# Mutational trials of an antibody Fv against a COX assembly protein

The target was a mitochondrial COX assembly protein from Protostomia, possibly a single domain of it.

Target sequence: MTESANTSKYADTTKGPLGLGDPNDTSLRKVELNVKIPQKMRDKARTEKCVELVKAFEECVRNNKFLFFMNCRAENKLMQECQGKWWNDEEFRKECTKEYLEERAEYRRTGITVIPNKLHR

Starting Fv: VH: QVQLVQSGAEVKKPGASVKVSCKASGYDFDFSLIHWVRQAPGQGLEWMGRIITMFALVKYAPRLQDRVTMTRDTSTSTVYMELSSLRSEDTAVYYCARGTMNEDSDEFVWGQGTTVTVSS VL: DVVMTQSPLSLPVTLGQPASISCKSSQSLLYKDGDSYLNWFQQRPGQSPRRLIYKASNRDSGVPDRFSGSGSGTDFTLKISRVEAEDVGVYYCMQMLHESLTFGQGTRLEIK

This is the structural model for those sequences.
């Protein structure tokens, strides 16, 4: 299958400046509900809500190399408990959904996919 | 339930590179230890290395470390293995496998395998 | 590197009879917690490997109880009490204690 170099092939809609969809639409597709937003929740819990526990686990892994799975169980458990707490938090889910929709709207306006600045390169 | 789905078969010429993907389904991607194991036709299993996906921490088999690179993309829950400077002896089925937190953790779950053929 | 040596490499067995596969490690797999970090895998023809035994003697979920593992340190054994047709395949031991994971050469089990 050849990749199209012509964006008009994908966009014969009356919505949005590039035909990519209405930036103001707040409806969510199944893949967005079941994959995209859950991934954003996991990423934000790791980088914003459970930072110190994630750092503790990472340090343990680095210090224990191949044996980390035996020697870092406590750190792993604390980290996973924190992430589980946020996974079940409805306000956090709403926050992640709102942020996802804002990023999708920007994509629909500009055609540029937002690539979050991750922990490191 | 975690499942591992790998990219399709590849045919390459000697000297080229191949990049095999392994997509995890499920919410556990960031907490995964992913191994890569290959099997030449009629031969046994050879461990190539592993990546701890949360931190992109890699360890490679010494015999391959100059030619193998493992990376991940958390936004797509995918791990990649790239093998460069391919030779005919690199012809094999390449497996990803999620390992190895004994007793209290996930079992060894294997991907379906990706056949890579290196021929002139 | 740790060398894992299996014997026999080929094992023809009559249905219903026992089978035994040996695995020897060039270095001890016994860790200070008292466990030996040796796994057994089964690979049926045309399929991905499947774990049977972990930490030398613990059966993985869904593995029939006719499979058992024993041994500690450097010497390990996989036994099948009564071989069935579905057991045809190649069996591998693998050490998980030392830094570069290593597999045995494999033992091909066939029905006579």
């Amino acid at each position: 299958m050849t990749e199209s170099a012509n964006t008009s092939k994908y966009a014969d809609t009356t919505k949005g400046p590039l035909g990519l969809g209405d930036p103001n639409d707040t409806s969510l597709r199944k893949v967005e509900l079941n994959v995209k937003i859950p991934q954003k929740m996991r990423d934000k819990a790791r980088t914003e809500k459970c930072v110190e526990l994630v750092k503790a686990f990472e340090e343990c892994v680095r210090n224990n190399k191949f044996l980390f799975f035996m020697n870092c169980r406590a750190e792993n458990k604390l980290m996973q408990e924190c992430q589980g707490k946020w996974w079940n938090d409805e306000e956090f889910r709403k926050e992640c959904t709102k942020e996802y929709l804002e990023e999708r709207a920007e994509y629909r306006r500009t055609g540029i996919t937002v690539i979050p600045n991750k922990l490191h390169r | 339930q975690v499942q591992l789905v790998q990219s399709g078969a590849e045919v390459k010429k000697p000297g080229a590179s191949v990049k095999v993907s392994c997509k995890a389904s499920g919410y556990d991607f960031d907490f995964s230890l992913i191994h890569w194991v290959r099997q030449a036709p009629g031969q046994g299993l050879e461990w190539m290395g592993r990546i701890i996906t949360m931190f992109a921490l890699v360890k490679y088999a010494p015999r391959l470390q100059d030619r193998v690179t493992m990376t991940r993309d958390t936004s797509t829950s995918t791990v990649y293995m790239e093998l460069s400077s391919l030779r005919s002896e690199d012809t094999a089925v390449y497996y990803c496998a999620r390992g190895t937190m004994n007793e209290d953790s996930d079992e060894f779950v294997w991907g379906q395998g990706t056949t890579v053929t290196v021929s002139s | 590197d740790v060398v894992m040596t299996q014997s026999p490499l080929s094992l023809p067995v009559t249905l219903g009879q026992p089978a035994s596969i040996s695995c020897k490690s060039s270095q001890s797999l016994l860790y200070k917690d008292g466990d030996s970090y040796l796994n057994w895998f089964q690979q049926r023809p045309g399929q991905s490997p499947r774990r049977l035994i972990y930490k030398a003697s613990n059966r993985d979920s869904g593995v029939p109880d006719r499979f058992s593992g024993s041994g500690s340190g450097t010497d390990f054994t996989l036994k099948i009490s009564r071989v069935e047709a579905e057991d045809v395949g190649v069996y591998y031991c693998m050490q998980m204690l030392h830094e570069s994971l290593t597999f045995g050469q494999g033992t091909r089990l066939e029905i006579k």

The site was mostly helical, spanning target residues between Q39 and Q83, with F66 and L67 in a loop. It mixed nonpolar side chains, including F57, F68, F69 and M70, with charged and polar ones such as R46, R73 and N76.

No affinity experiment backed the outcomes below; they and the structures were predictions. Residues were numbered sequentially along each chain, without an antibody numbering scheme. Each trial was compared with the incumbent, the best design up to that point. The first incumbent was the starting Fv, which could not be placed reliably on the target.

## Trial 1. Light-chain E99D

Light-chain E99D, in CDR-L3, left predicted binding about the same. Aspartate kept the negative charge on a shorter side chain and only grazed target F66, apparently too little to matter. The starting design remained the incumbent.

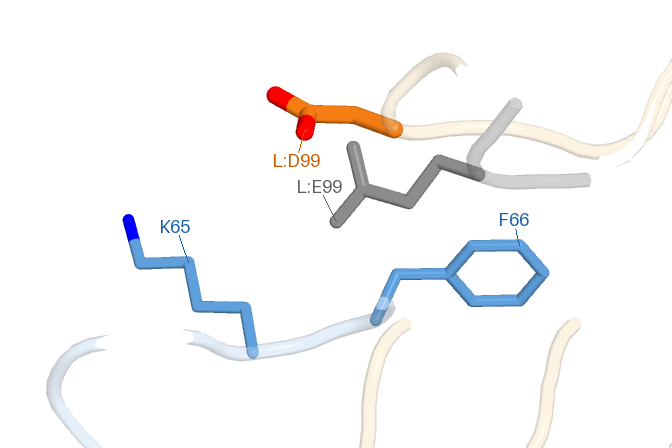
Light-chain E99D with target K65 and F66, showing the old side chain in gray, the new in orange and target residues in blue. Only one of the repeated predictions is pictured each time, with dashes for its possible hydrogen bonds; only those that persist from model to model count as bonds in the text.

## Trial 2. Heavy-chain T100F

By the model, heavy-chain T100F in CDR-H3 made the Fv neither more nor less likely to bind. Exchanging a small polar residue for an aromatic ring left the placement uncertain, and the mutation was not kept.

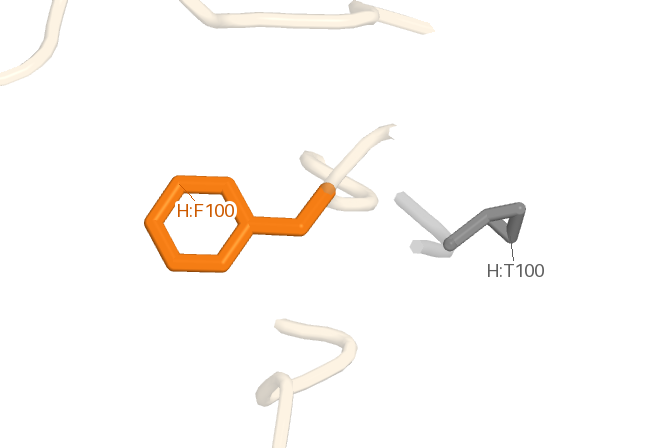
Heavy-chain T100F, with the old binder laid onto the new pose and no target residue near enough to draw.

## Trial 3. Heavy-chain D104Q

Heavy-chain D104Q, also in CDR-H3, was predicted to be neutral and was set aside. Replacing the acid with an uncharged amide did not produce a dependable binding mode.

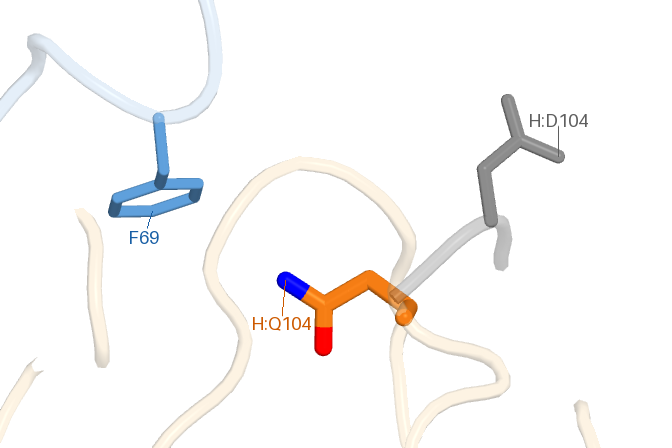
Heavy-chain D104Q with target F69, the old binder superimposed on the new pose.

## Trial 4. Heavy-chain F55Y

Heavy-chain F55Y, in CDR-H2, gave a predicted loss. An added hydroxyl can be costly to bury without a hydrogen-bond partner, but neither version was placed well enough to support that explanation. Phenylalanine stayed.

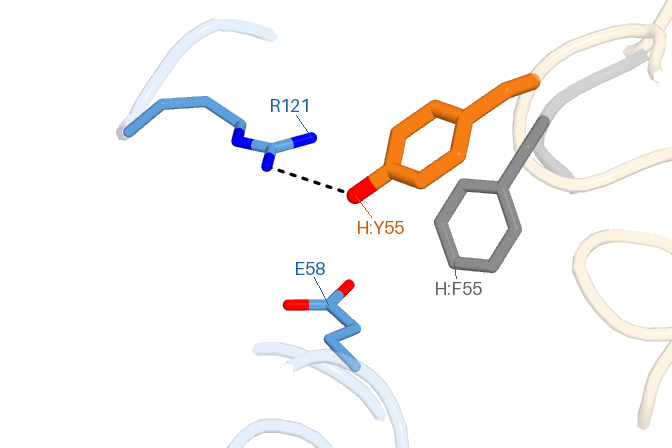
Heavy-chain F55Y with target E58 and R121, the old binder superimposed on the new pose.

## Trial 5. Heavy-chain L57K

With heavy-chain L57K in CDR-H2, the model rated the Fv less likely to bind, and leucine was retained. A charge may have been unwelcome in place of a nonpolar side chain, although no trustworthy contacts showed why.

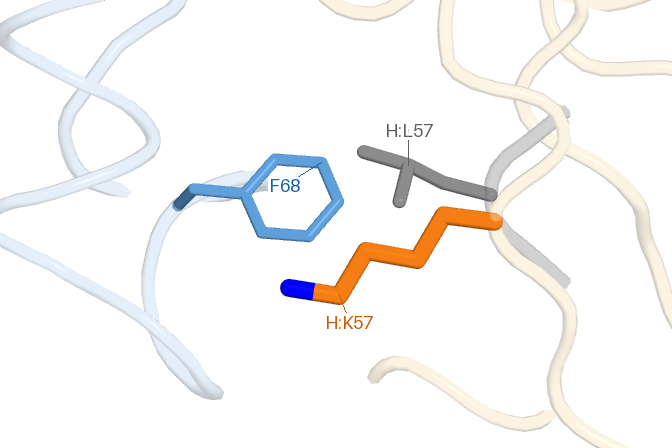
Heavy-chain L57K with target F68, the old binder overlaid on the new pose.

## Trial 6. Heavy-chain Y27F

Heavy-chain Y27F, in CDR-H1, made no appreciable difference to the prediction. The complex was poorly defined with or without the ring hydroxyl, and the incumbent stood.

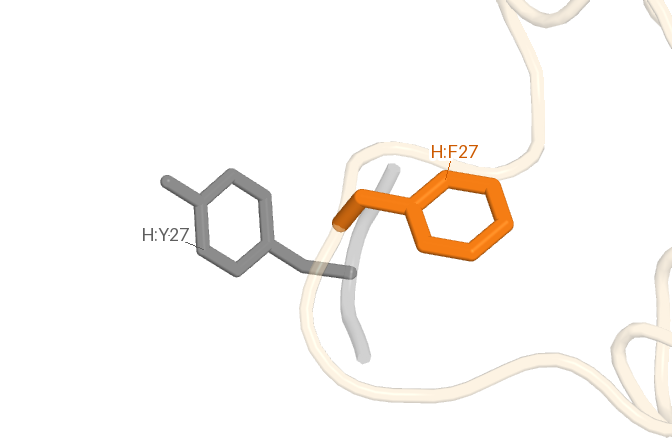
Heavy-chain Y27F, with the old binder overlaid on the new pose and no target residue within drawing range.

## Trial 7. Heavy-chain I52V

Predicted binding held level after heavy-chain I52V in CDR-H2. Valine, one carbon smaller, rested against target F68, whereas the isoleucine had no reliable placement. The contact brought no overall advantage, and the mutation was not adopted.

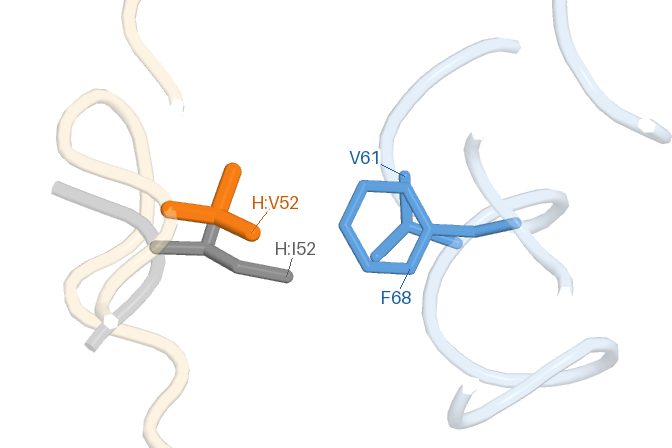
Heavy-chain I52V with target V61 and F68.

## Trial 8. Heavy-chain M101L

Heavy-chain M101L, in CDR-H3, produced a predicted gain. The previously unsettled Fv took a defined position, with the leucine lying against target F57 and F69. Leucine is branched and less flexible than methionine, which may have let it fit these aromatic rings at a lower cost in mobility. This design became the incumbent.

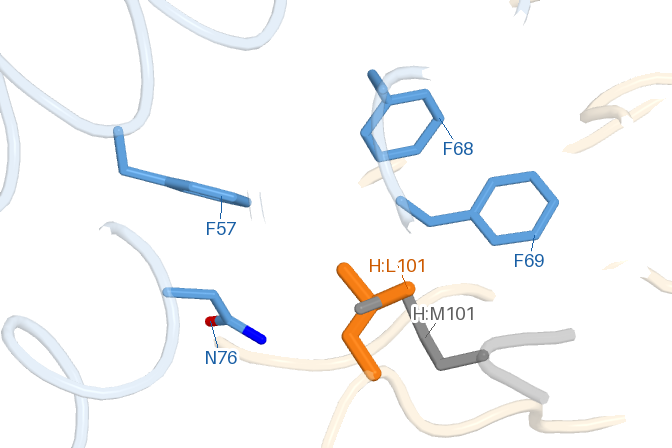
Heavy-chain M101L with target F57, F68, F69 and N76.

## Trial 9. Heavy-chain L57W

Heavy-chain L57W caused a large predicted loss and was discarded. The CDR-H2 leucine had contacted target V61, but with tryptophan the Fv no longer docked convincingly. The indole was probably too bulky. Together with the lysine result, this suggested a preference for a moderately sized nonpolar residue.

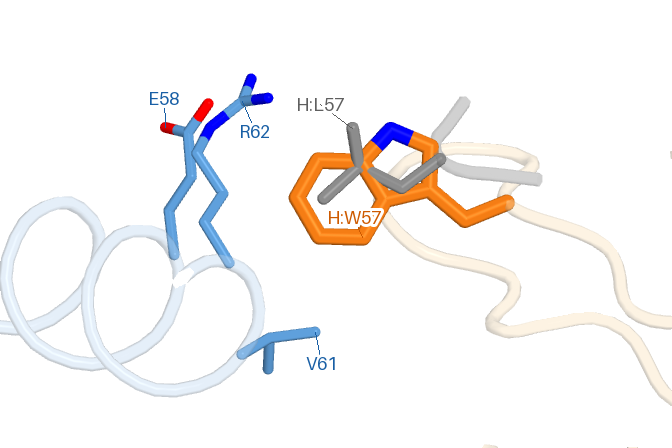
Heavy-chain L57W with target E58, V61 and R62.

## Trial 10. Heavy-chain I52V

Heavy-chain I52V, now on the M101L background, left the Fv about as likely to bind, by the model. Isoleucine had reached target V61 and F68, while valine reached only F68 in a shifted pose. This position's contact with V61 therefore seemed dispensable. The incumbent was unchanged.

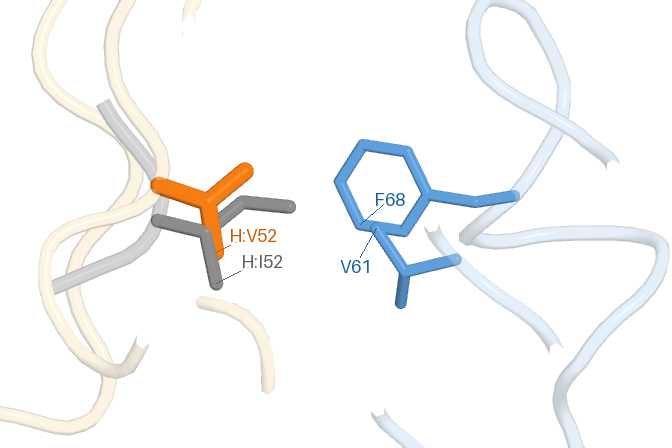
Heavy-chain I52V beside target V61 and F68.

## Trial 11. Heavy-chain M54R/L101E

The model judged heavy-chain M54R/L101E far less likely to bind, and both mutations were dropped. In the incumbent, CDR-H2 M54 had lain against target R46 and M79, and CDR-H3 L101 against target F57 and F69. The double mutant had no dependable placement. Arginine may have been repelled by target R46, and glutamate would have been costly to bury between phenylalanines, but their effects could not be separated.

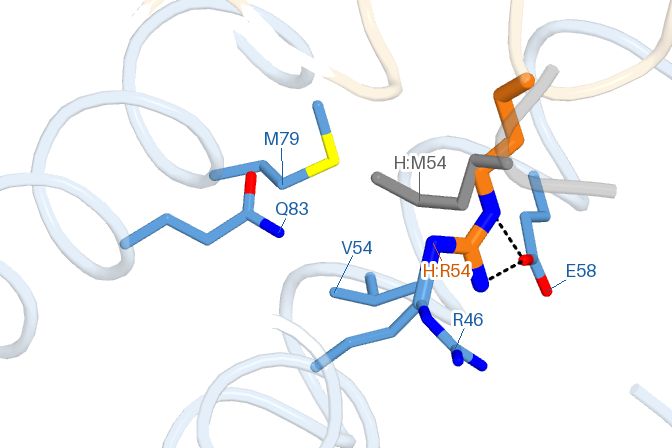
Heavy-chain M54R with target R46, V54, E58, M79 and Q83.

## Trial 12. Light-chain L97Y

Light-chain L97Y, in CDR-L3, made the Fv more likely to bind, according to the model. Leucine had contacted target M70, whereas tyrosine covered both L67 and M70. The pose shifted, and light-chain H98 came to rest on target F66. The larger ring plausibly helped by engaging more of the nonpolar loop. The mutation joined heavy-chain M101L in the incumbent.

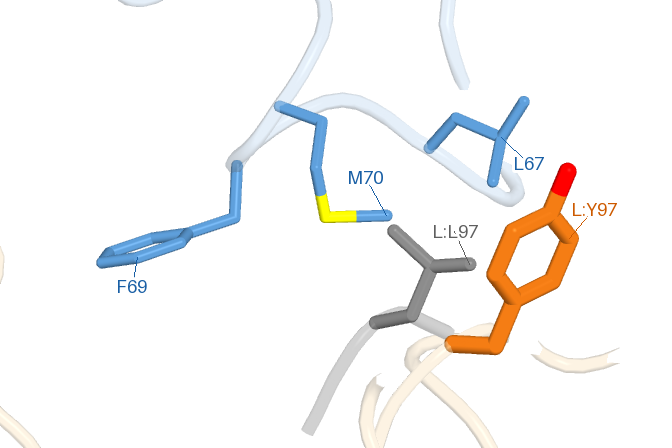
Light-chain L97Y with target L67, F69 and M70.

## Trial 13. Heavy-chain D28P/L57F

Heavy-chain D28P/L57F led to a predicted loss and was not carried forward. In CDR-H1, D28 had only brushed target R42, and proline made no consistent contact. In CDR-H2, L57 had met target V61 and R62, while phenylalanine kept only V61.

As the pose moved, heavy-chain D30 gained a salt bridge to target R42, and heavy-chain L101 exchanged its backbone hydrogen bond to target N76 for a packing contact. A poorly fitting ring would agree with L57W, though proline could also have distorted CDR-H1.

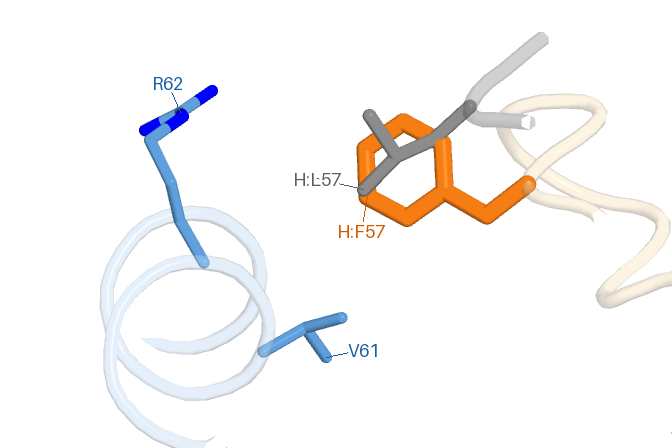
Heavy-chain L57F with target V61 and R62.

## Trial 14. Heavy-chain G99Q

Heavy-chain G99Q, at the base of CDR-H3, yielded a predicted gain and entered the incumbent. Glycine had made no lasting contact, while glutamine reached target F69. Despite its polar tip, glutamine can lay its methylene groups against a ring, and it may have filled space that glycine left empty.

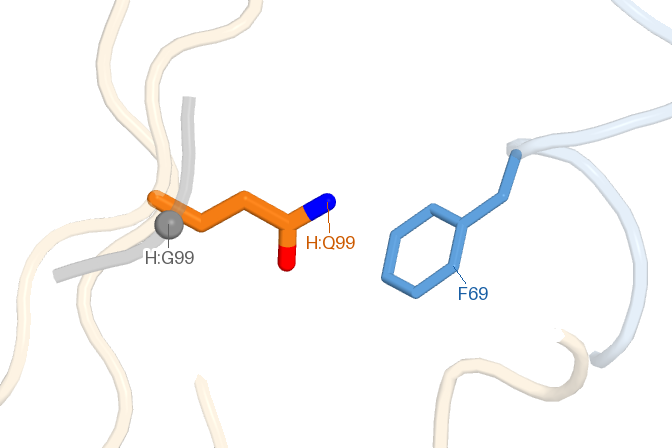
Heavy-chain G99Q with target F69.

## Trial 15. Heavy-chain Y27D/Q99L

For heavy-chain Y27D/Q99L the predicted loss was large, so the incumbent stood. Direct contacts did not explain it: neither residue at position 27 steadily touched the target, and leucine met target F69 as glutamine had.

Elsewhere, light-chain Y31 and M96 gained contacts with target L67 and F69, respectively. However, heavy-chain L101 left target F57, and target R73 lost its salt bridge to light-chain D33 and its hydrogen bond to light-chain Y37. Either mutation might have disturbed the loops indirectly.

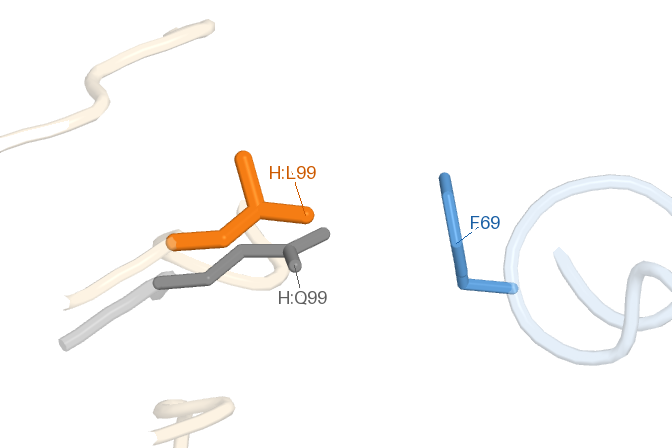
Heavy-chain Q99L with target F69.

## Trial 16. Heavy-chain K59R/light-chain S100T

Heavy-chain K59R/light-chain S100T had essentially no predicted effect, and neither mutation was kept. In CDR-H2, arginine preserved the lysine's contact with target F66 and added one with target K65, bringing two positive charges close. In CDR-L3, threonine lost the serine's marginal contact with target F66. Heavy-chain Y27 reached target W87, while heavy-chain L101 traded target F57 for F69. These changes may have offset one another.

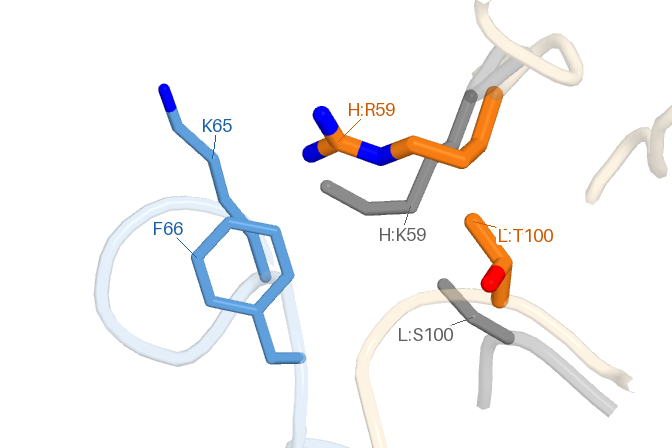
Heavy-chain K59R and light-chain S100T with target K65 and F66.

## Trial 17. Heavy-chain M54L/light-chain Y37L

Heavy-chain M54L/light-chain Y37L was more likely to bind, by the model, and both mutations were adopted. The CDR-H2 leucine kept the methionine's contact with target M79 and exchanged R46 for F57. The CDR-L1 leucine kept the tyrosine's contact with target M70, gave up its hydrogen bond to R73 and reached F69.

Heavy-chain N102 also gained a hydrogen bond to target Q80, and light-chain M96 met target F69. Meanwhile, heavy-chain L101 left target F57, and light-chain E99 lost its packing and backbone hydrogen bond with target F66. Better nonpolar coverage may have outweighed these losses, but neither mutation was tested alone.

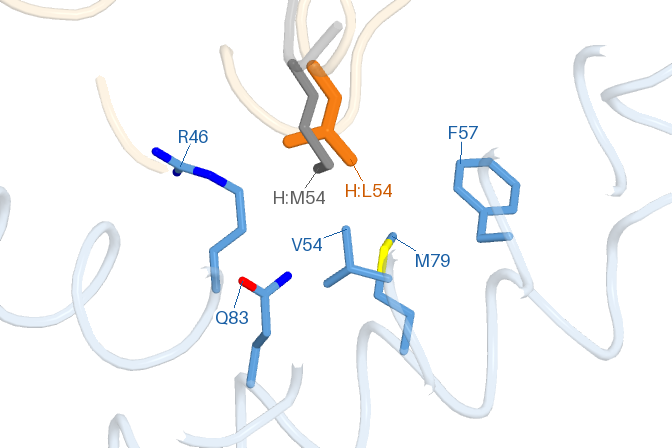
Heavy-chain M54L with target R46, V54, F57, M79 and Q83.

## The resulting design

The best design carried heavy-chain M54L/G99Q/M101L and light-chain Y37L/L97Y. It represented a large predicted gain over the start, with an interface modelled at moderate confidence.

Final Fv: VH: QVQLVQSGAEVKKPGASVKVSCKASGYDFDFSLIHWVRQAPGQGLEWMGRIITLFALVKYAPRLQDRVTMTRDTSTSTVYMELSSLRSEDTAVYYCARQTLNEDSDEFVWGQGTTVTVSS VL: DVVMTQSPLSLPVTLGQPASISCKSSQSLLYKDGDSLLNWFQQRPGQSPRRLIYKASNRDSGVPDRFSGSGSGTDFTLKISRVEAEDVGVYYCMQMYHESLTFGQGTRLEIK

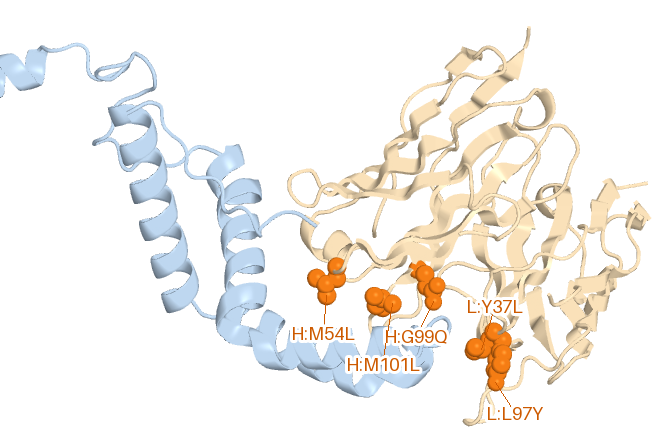
The final complex, with the target pale blue, the binder pale orange and side chains that differ from the start as orange spheres.

## What the predictions favored

The predictions favored nonpolar coverage of target F57, F66 through M70, and M79. Leucine suited heavy-chain position 101, which ended against target F68 with a backbone hydrogen bond to N76. Leucines were also favored, as a pair, at heavy-chain 54 and light-chain 37. Added size appeared useful where it reached more of this surface: tyrosine at light-chain 97 and glutamine at heavy-chain 99, although the glutamine's contact was not evident in the final model.

Unchanged heavy-chain residues carried much of the rest, with F31 on target M79, Q80 and Q83, F55 on V54, F57 and E58, and L33 and I52 on F68. Polar partners complemented this packing. Light-chain D33 formed a salt bridge with target R73, while light-chain Y31 and heavy-chain N102 hydrogen-bonded to target N71 and Q80, respectively.

The changes to avoid, by the model, all lay in the heavy chain: tyrosine at 55, lysine or a bulky ring in place of L57, the paired charges of M54R/L101E, and the combinations D28P/L57F and Y27D/Q99L. Overall, the predictions favored well-fitted, uncharged side chains against the target's aromatic surface.